An isoleucine, flanked by tyrosines in a loop, sat in the middle of the site I want to show you. It belonged to our target, a gammaproteobacterial toxin of the RelE/ParE family, from a type II toxin-antitoxin system.

Here is the target sequence: MGNQSTTIRITKTFDNTVDSAISHLALYTNEDDVIDRVIALINHFETHVLDNPYIYSRCIELTQLGVASVREFNYDGFRILYEVQKNRDDSLTIEVLLLLLQNQSIQNQLIEHCLLYK

And here is the 92-residue minibinder we started from: SLVEKAREIVDAVIEEFPEEASRFSEEDLFYFMLVVLAPAEEEGYDLDDLEASFDENGLLVVRVGGIEMSLDPDDEESAEAFKEQAEKIMAQ

Backbone model:
Amino acid sequence: MGNQSTTIRITKTFDNTVDSAISHLALYTNEDDVIDRVIALINHFETHVLDNPYIYSRCIELTQLGVASVREFNYDGFRILYEVQKNRDDSLTIEVLLLLLQNQSIQNQLIEHCLLYK
Amino acid sequence: SLVEKAREIVDAVIEEFPEEASRFSEEDLFYFMLVVLAPAEEEGYDLDDLEASFDENGLLVVRVGGIEMSLDPDDEESAEAFKEQAEKIMAQ
Repeated sequence: MGNQSTTIRITKTFDNTVDSAISHLALYTNEDDVIDRVIALINHFETHVLDNPYIYSRCIELTQLGVASVREFNYDGFRILYEVQKNRDDSLTIEVLLLLLQNQSIQNQLIEHCLLYK
Repeated sequence: SLVEKAREIVDAVIEEFPEEASRFSEEDLFYFMLVVLAPAEEEGYDLDDLEASFDENGLLVVRVGGIEMSLDPDDEESAEAFKEQAEKIMAQ
């Protein structure tokens, strides 16, 4: 664990869902405050997931659909979906997939950001 | 001590929810609880306010202060991660 290299890879889809979440929340509050919340979220996520990538539970919605590889980090009303991939040299890559608000449907976000918007 | 508190809470969870808890080893419940309690104590949260329950999917969900953590009975990688971290806590 301590000598194992771990890196984070941000996907294009995640970037798109970040933009979508900021646009949505900015309808209800100051956009700079929303951006600050999202920056804090991402920093908090990166710090904690690099320290302990497996302690966050698997995403139940995806597990029930047969996808057991996706884990979920919850913070400040946000959900970050990610995967942990073990590389050939035993290092870990954390692939960051989606940002969701807690009340958002994963299915709709997958359709909007993964199937229709590349 | 934190170890004694973790054991006390695990014993209470097993007593209150014997069927749901049977999906977990007592050892895994202890490691998980210790990993939850250590940061809660560091933050100064009242450990007597800890709430534990099982959700509709059989996950143990624990809340204390601002901390919410879940233990999935079908997730061996998570259980191993909790064991590793619990061992570090006990070694200090």

All the structures and outcomes I describe were predicted by a model, and none was checked at the bench.

At the start, the binder's Met69 and Phe82 rested on that isoleucine, Ile55. Binder Asp72 paired with target Arg58, binder Asp75 and Glu77 paired with target Arg71, and binder Asn57 hydrogen-bonded to target Gln64. In each round, a script mutated the best binder so far, which I'll call the template.

Round one was Gly66Leu, and under this variant, interaction with the target was predicted to be strongly favoured. The glycine, in a binder loop, had made no lasting contact. Leucine lay against target Tyr75 and Asp76, and its backbone hydrogen-bonded to that of Asp76. Probably the greasy side chain covered the aromatic ring and helped settle the loop. This became the template.

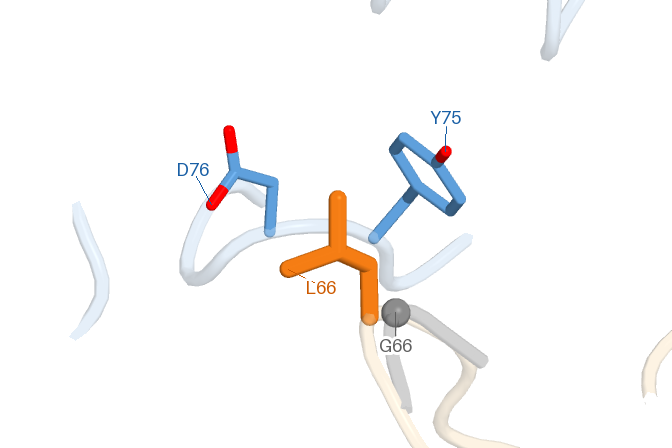
Gly66Leu beside target Tyr75 and Asp76, with the old binder laid onto the new pose, the old residue in gray, the new in orange and the target's residues in blue. These views use one predicted model apiece and draw its polar contacts as dashes; the text counts only contacts that most of the models share.

Round two combined Glu68Asp, Ser78Gln and Ala81Gly, which basically pushed predicted binding nowhere. On the binder's third strand, aspartate touched target Asn74 as glutamate had. In its fourth helix, Ser78 had only grazed the target, whereas glutamine reached target Ile55 and hydrogen-bonded to its backbone. Gly81 traded packing on target Tyr54 and Ile55 for a backbone hydrogen bond to Asn52. Gains and losses may have cancelled, and the template stayed.

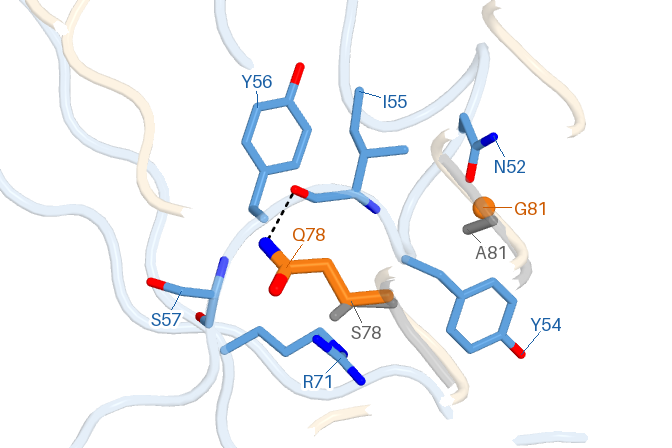
Ser78Gln and Ala81Gly, with target Asn52, Tyr54 to Ser57, and Arg71.

With Asp72Gln and Ala81Thr in round three, modelled target engagement fell far below the template's. Neutral Gln72 replaced a salt bridge to target Arg58 with a hydrogen bond to its backbone, and neighbouring binder Asp74 and Asp75 let go of that arginine, although Glu77 picked it up. Thr81 touched target Asn52 and Ile55 but left Tyr54. I suspect the lost charge, but either mutation could have been responsible.

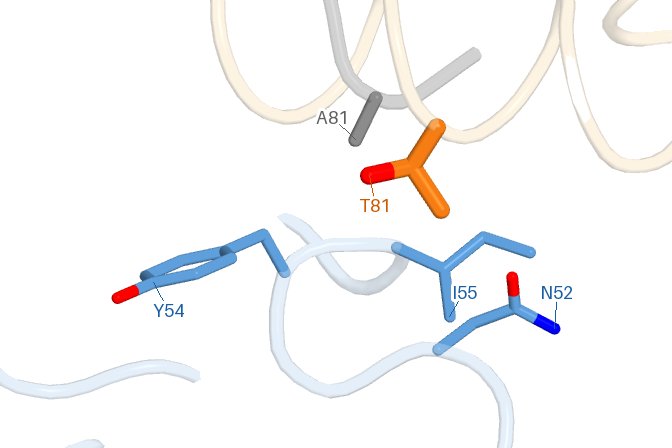
Ala81Thr, with target Asn52, Tyr54 and Ile55.

Under Asn57Gly, in round four, interaction was predicted to be heavily disfavoured. This binder loop asparagine had leaned on target Ile60 and hydrogen-bonded to Gln64, both in a helix. Glycine did neither, so it seems to have removed an anchor, and it may also have loosened the loop.

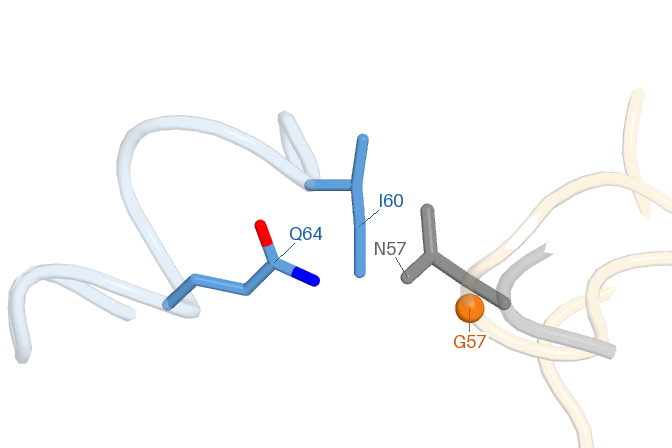
Asn57Gly, with target Ile60 and Gln64.

Round five, Leu66Gln, pushed predicted binding downward. Glutamine kept the packing on target Tyr75 and Asp76, kept the backbone bond, and even added a hydrogen bond to Tyr75. So why the drop? Plausibly, a polar amide costs more to pull out of water than leucine does, and the extra bond did not repay that.

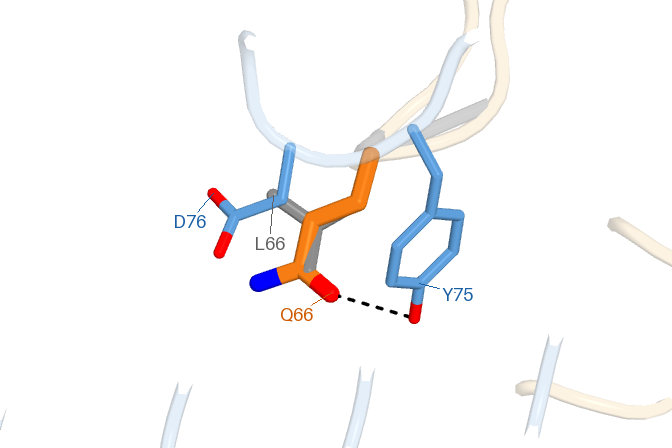
Leu66Gln, with target Tyr75 and Asp76.

Round six paired Glu68Asp with Ser78Gln, and computed engagement was comparable to the template's. Asp68 stayed on target Asn74. Gln78 again bonded to the backbone of target Ile55 and packed on Ile55 and Ser57, but binder Met69 slipped off Ile55. This was round two without Ala81Gly, so the glycine had apparently made little difference there.

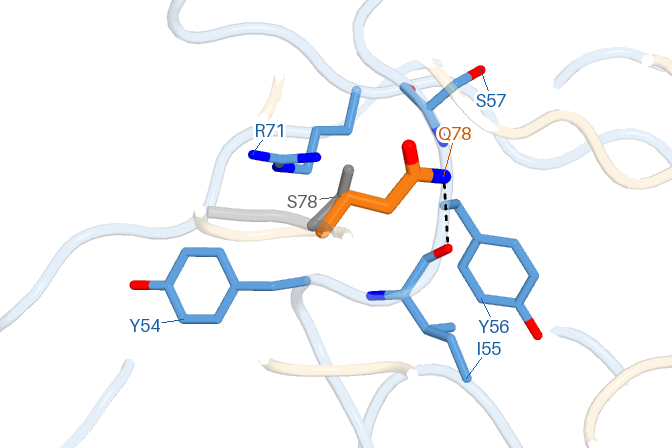
Ser78Gln, with target Tyr54 to Ser57 and Arg71.

Under round seven's Glu68Leu, Glu77Gln and Ala81Arg, the modelled interaction was strongly disfavoured. Leu68 still touched target Asn74, and Arg81 touched Tyr54 and Ile55, as alanine had. The clearest change was at Gln77, where the salt bridge to target Arg71 became an ordinary hydrogen bond. Removing acids and adding a base probably suited this arginine-bearing surface poorly, though I can't apportion the blame.

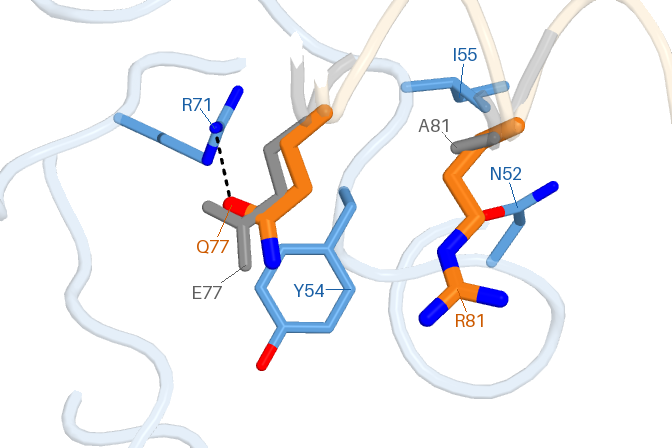
Ala81Arg and Glu77Gln, with target Asn52, Tyr54, Ile55 and Arg71.

In round eight, Tyr45Phe with Ser78Gln moved predicted binding upward. Binder position 45, in a loop, only brushed target Tyr75 with either ring. Gln78 made its familiar contacts with target Ile55 and Ser57. Meanwhile binder Val35 and Gln85 closed on Ile55, and binder Glu43 hydrogen-bonded to target Tyr75. Neither mutation was tried alone, so the credit went to the pair, and both entered the template.

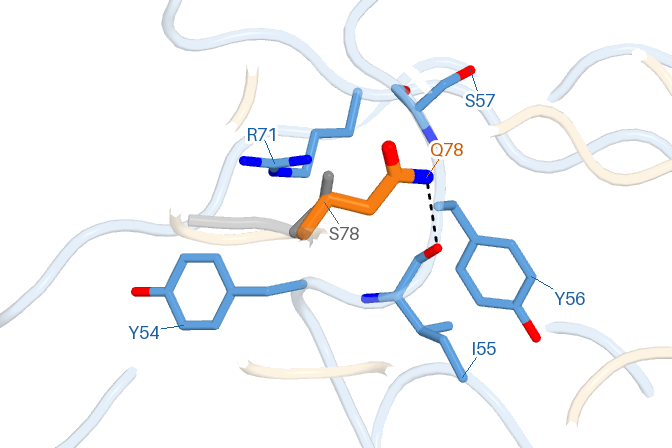
Ser78Gln, with target Tyr54, Ile55, Tyr56, Ser57 and Arg71.

Round nine was Gln78Glu, and predicted engagement was greatly reduced relative to the new template. Glutamate has nearly the same shape, but it cannot donate a hydrogen bond to a backbone carbonyl. It lost the bond to target Ile55 and bonded to Ser57 instead, while binder Val35 and Gln85 came off Ile55. Likely the charge sat badly so close to that hydrophobic side chain.

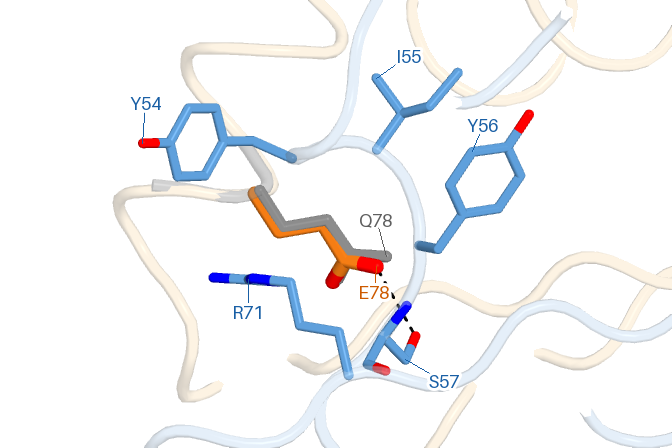
Gln78Glu, with target Tyr54 to Ser57 and Arg71.

Under Ala81Tyr, in round ten, interaction was expected to be sharply disfavoured. Alanine had touched target Tyr54 and made a backbone hydrogen bond to Asn52. Tyrosine spread across target Asn52 through Ile55, but that bond vanished, binder Val35 and Gln85 left Ile55, and binder Gln78 left target Ser57. My reading is that the big ring propped the helix away from the loop.

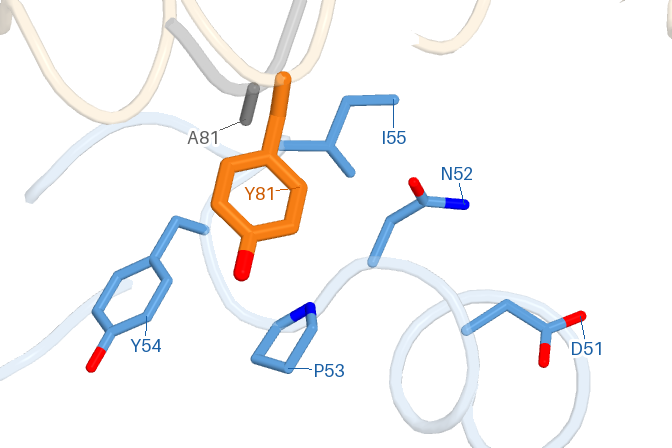
Ala81Tyr, with target Asp51 through Ile55.

Round eleven brought Glu77Arg, Ala81Leu and Phe82His, which together pushed computed binding downward. Arg77 hydrogen-bonded to target Tyr54 but gave up the salt bridge to Arg71. Leu81 stayed on Tyr54 and lost the backbone bond to target Asn52. His82 remained on target Ile55 and added a bond to its backbone. Charge reversal, bulk and added polarity could each have contributed.

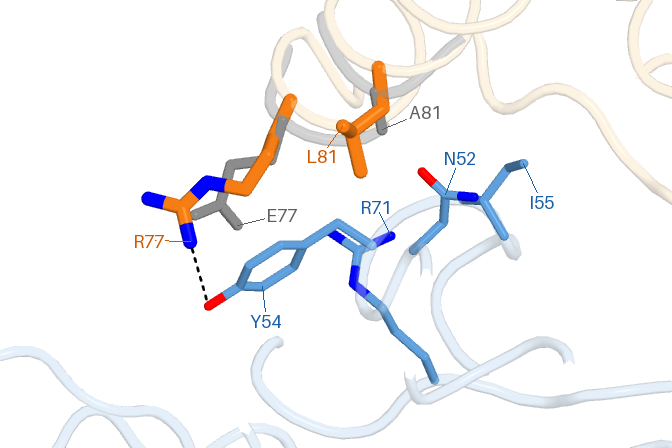
Ala81Leu and Glu77Arg, with target Asn52, Tyr54, Ile55 and Arg71.

For Glu68Leu, Asp72Met and Glu77Tyr, in round twelve, predicted engagement was far below the template's. The model could not place this binder reliably, so I have no new contacts to give you. The original acids had held target Asn74 and Gln102, Arg58, and Tyr54 and Arg71, respectively. Stripping out their charges together presumably removed much of what oriented the binder.

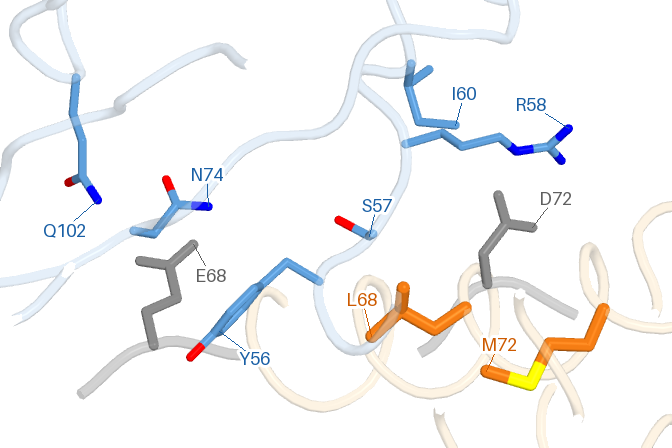
Glu68Leu and Asp72Met, laid onto the earlier design's pose, near target Arg58, Asn74 and Gln102.

Under round thirteen's Pro39Ile, Ala81Gly and Phe82Leu, interaction was predicted to be favoured. Pro39, in the binder's third helix, had made no stable contact, but isoleucine reached target His48, and nearby binder Glu43 moved from target Tyr75 to His44 and His48. Gly81 kept the backbone bond to target Asn52 while leaving Tyr54, and Leu82 took over phenylalanine's place on Ile55. The newly engaged histidines may explain the gain, though no mutation was isolated. All three joined the template.

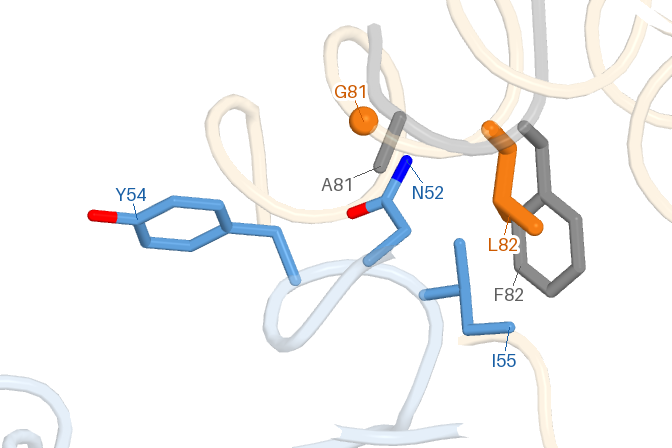
Ala81Gly and Phe82Leu, with target Asn52, Tyr54 and Ile55.

Round fourteen, Glu68Arg, basically left predicted binding where it was. Arginine kept the packing on target Asn74 and swapped a hydrogen bond to Gln102 for one to Asn74. It also formed a salt bridge with target Glu72, but came close to the positive Arg79. Attraction and repulsion perhaps balanced, and we kept the glutamate.

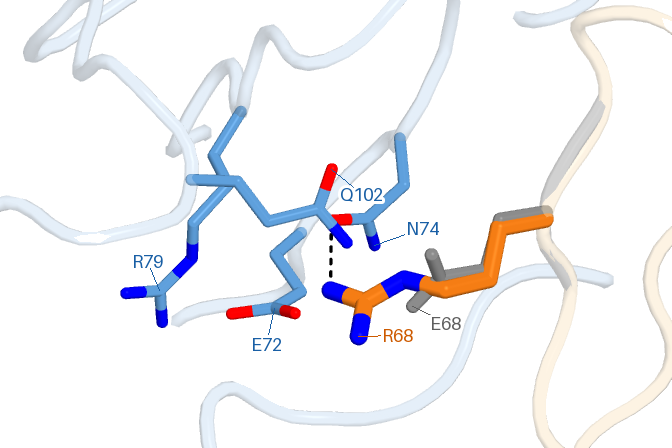
Glu68Arg, with target Glu72, Asn74, Arg79 and Gln102.

With Lys88Leu in round fifteen, modelled engagement was comparable to the template's. Lysine, late in the binder's fourth helix, had formed a salt bridge with target Asp51. Leucine made no lasting contact, and binder Gln85 lost its bond to Asp51 too. Salt bridges at a water-exposed rim often add little, which may have been the case here. The lysine stayed.

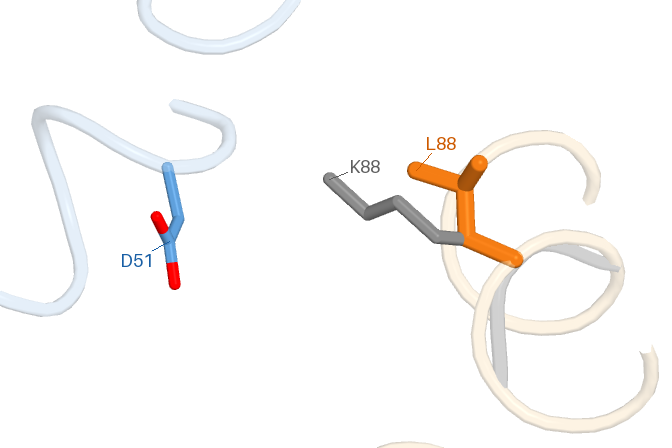
Lys88Leu, with target Asp51.

Under Glu43Arg, Leu66Ile and Glu84Arg, in round sixteen, interaction was predicted to be essentially unaffected. Ile66 reproduced leucine's contacts with target Tyr75 and Asp76, as you might expect of a similar hydrophobe. Arg43 stayed against target His44 but exchanged the histidine hydrogen bonds for one to Tyr75. Binder position 84 had no steady contact either way. Binder Gln78 and Leu82 lost packing on target Ile55, while binder Glu42 found target His48. The template was retained.

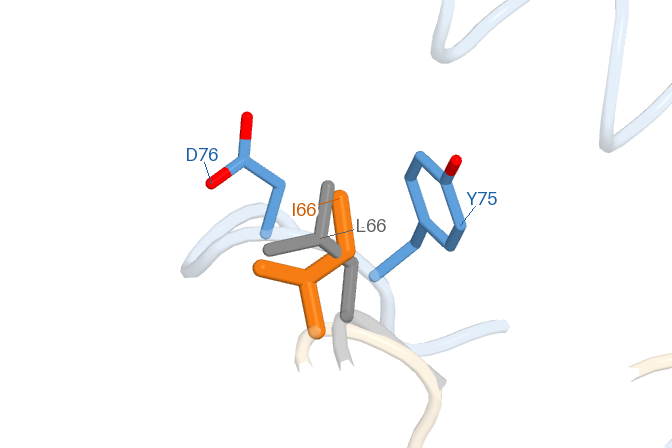
Leu66Ile, with target Tyr75 and Asp76.

So the best design came from round thirteen, carrying Pro39Ile, Tyr45Phe, Gly66Leu, Ser78Gln, Ala81Gly and Phe82Leu. It was predicted to bind far better than the starting design, with a confidently modelled interface.

Here is its sequence: SLVEKAREIVDAVIEEFPEEASRFSEEDLFYFMLVVLAIAEEEGFDLDDLEASFDENGLLVVRVGLIEMSLDPDDEEQAEGLKEQAEKIMAQ

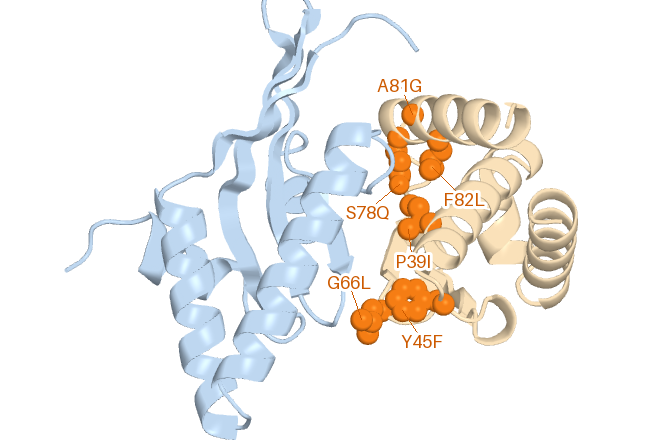
The whole final complex, with the target in pale blue, the binder in pale orange and the side chains that differ from the start as orange spheres.

What, then, did this target want? The predictions favoured a hydrophobic side chain at binder position 66 against target Tyr75, and asparagine at binder 57 against target Ile60 and Gln64. Around target Ile55, they favoured nonpolar packing from binder 69 and 82, a neutral hydrogen-bond donor at 78, and alanine or glycine at 81, where the backbone could approach target Asn52. They also favoured keeping the binder's acids at 72, 75 and 77 opposite target Arg58 and Arg71, although that evidence came from combined mutations, as did the case for binder Ile39 on target His48. Binder positions 68 and 88 looked forgiving.

The things to avoid, on these predictions, were glycine at binder 57, a polar replacement at 66, a negative charge at 78, bulk at 81, and giving up the acids that faced the target's arginines.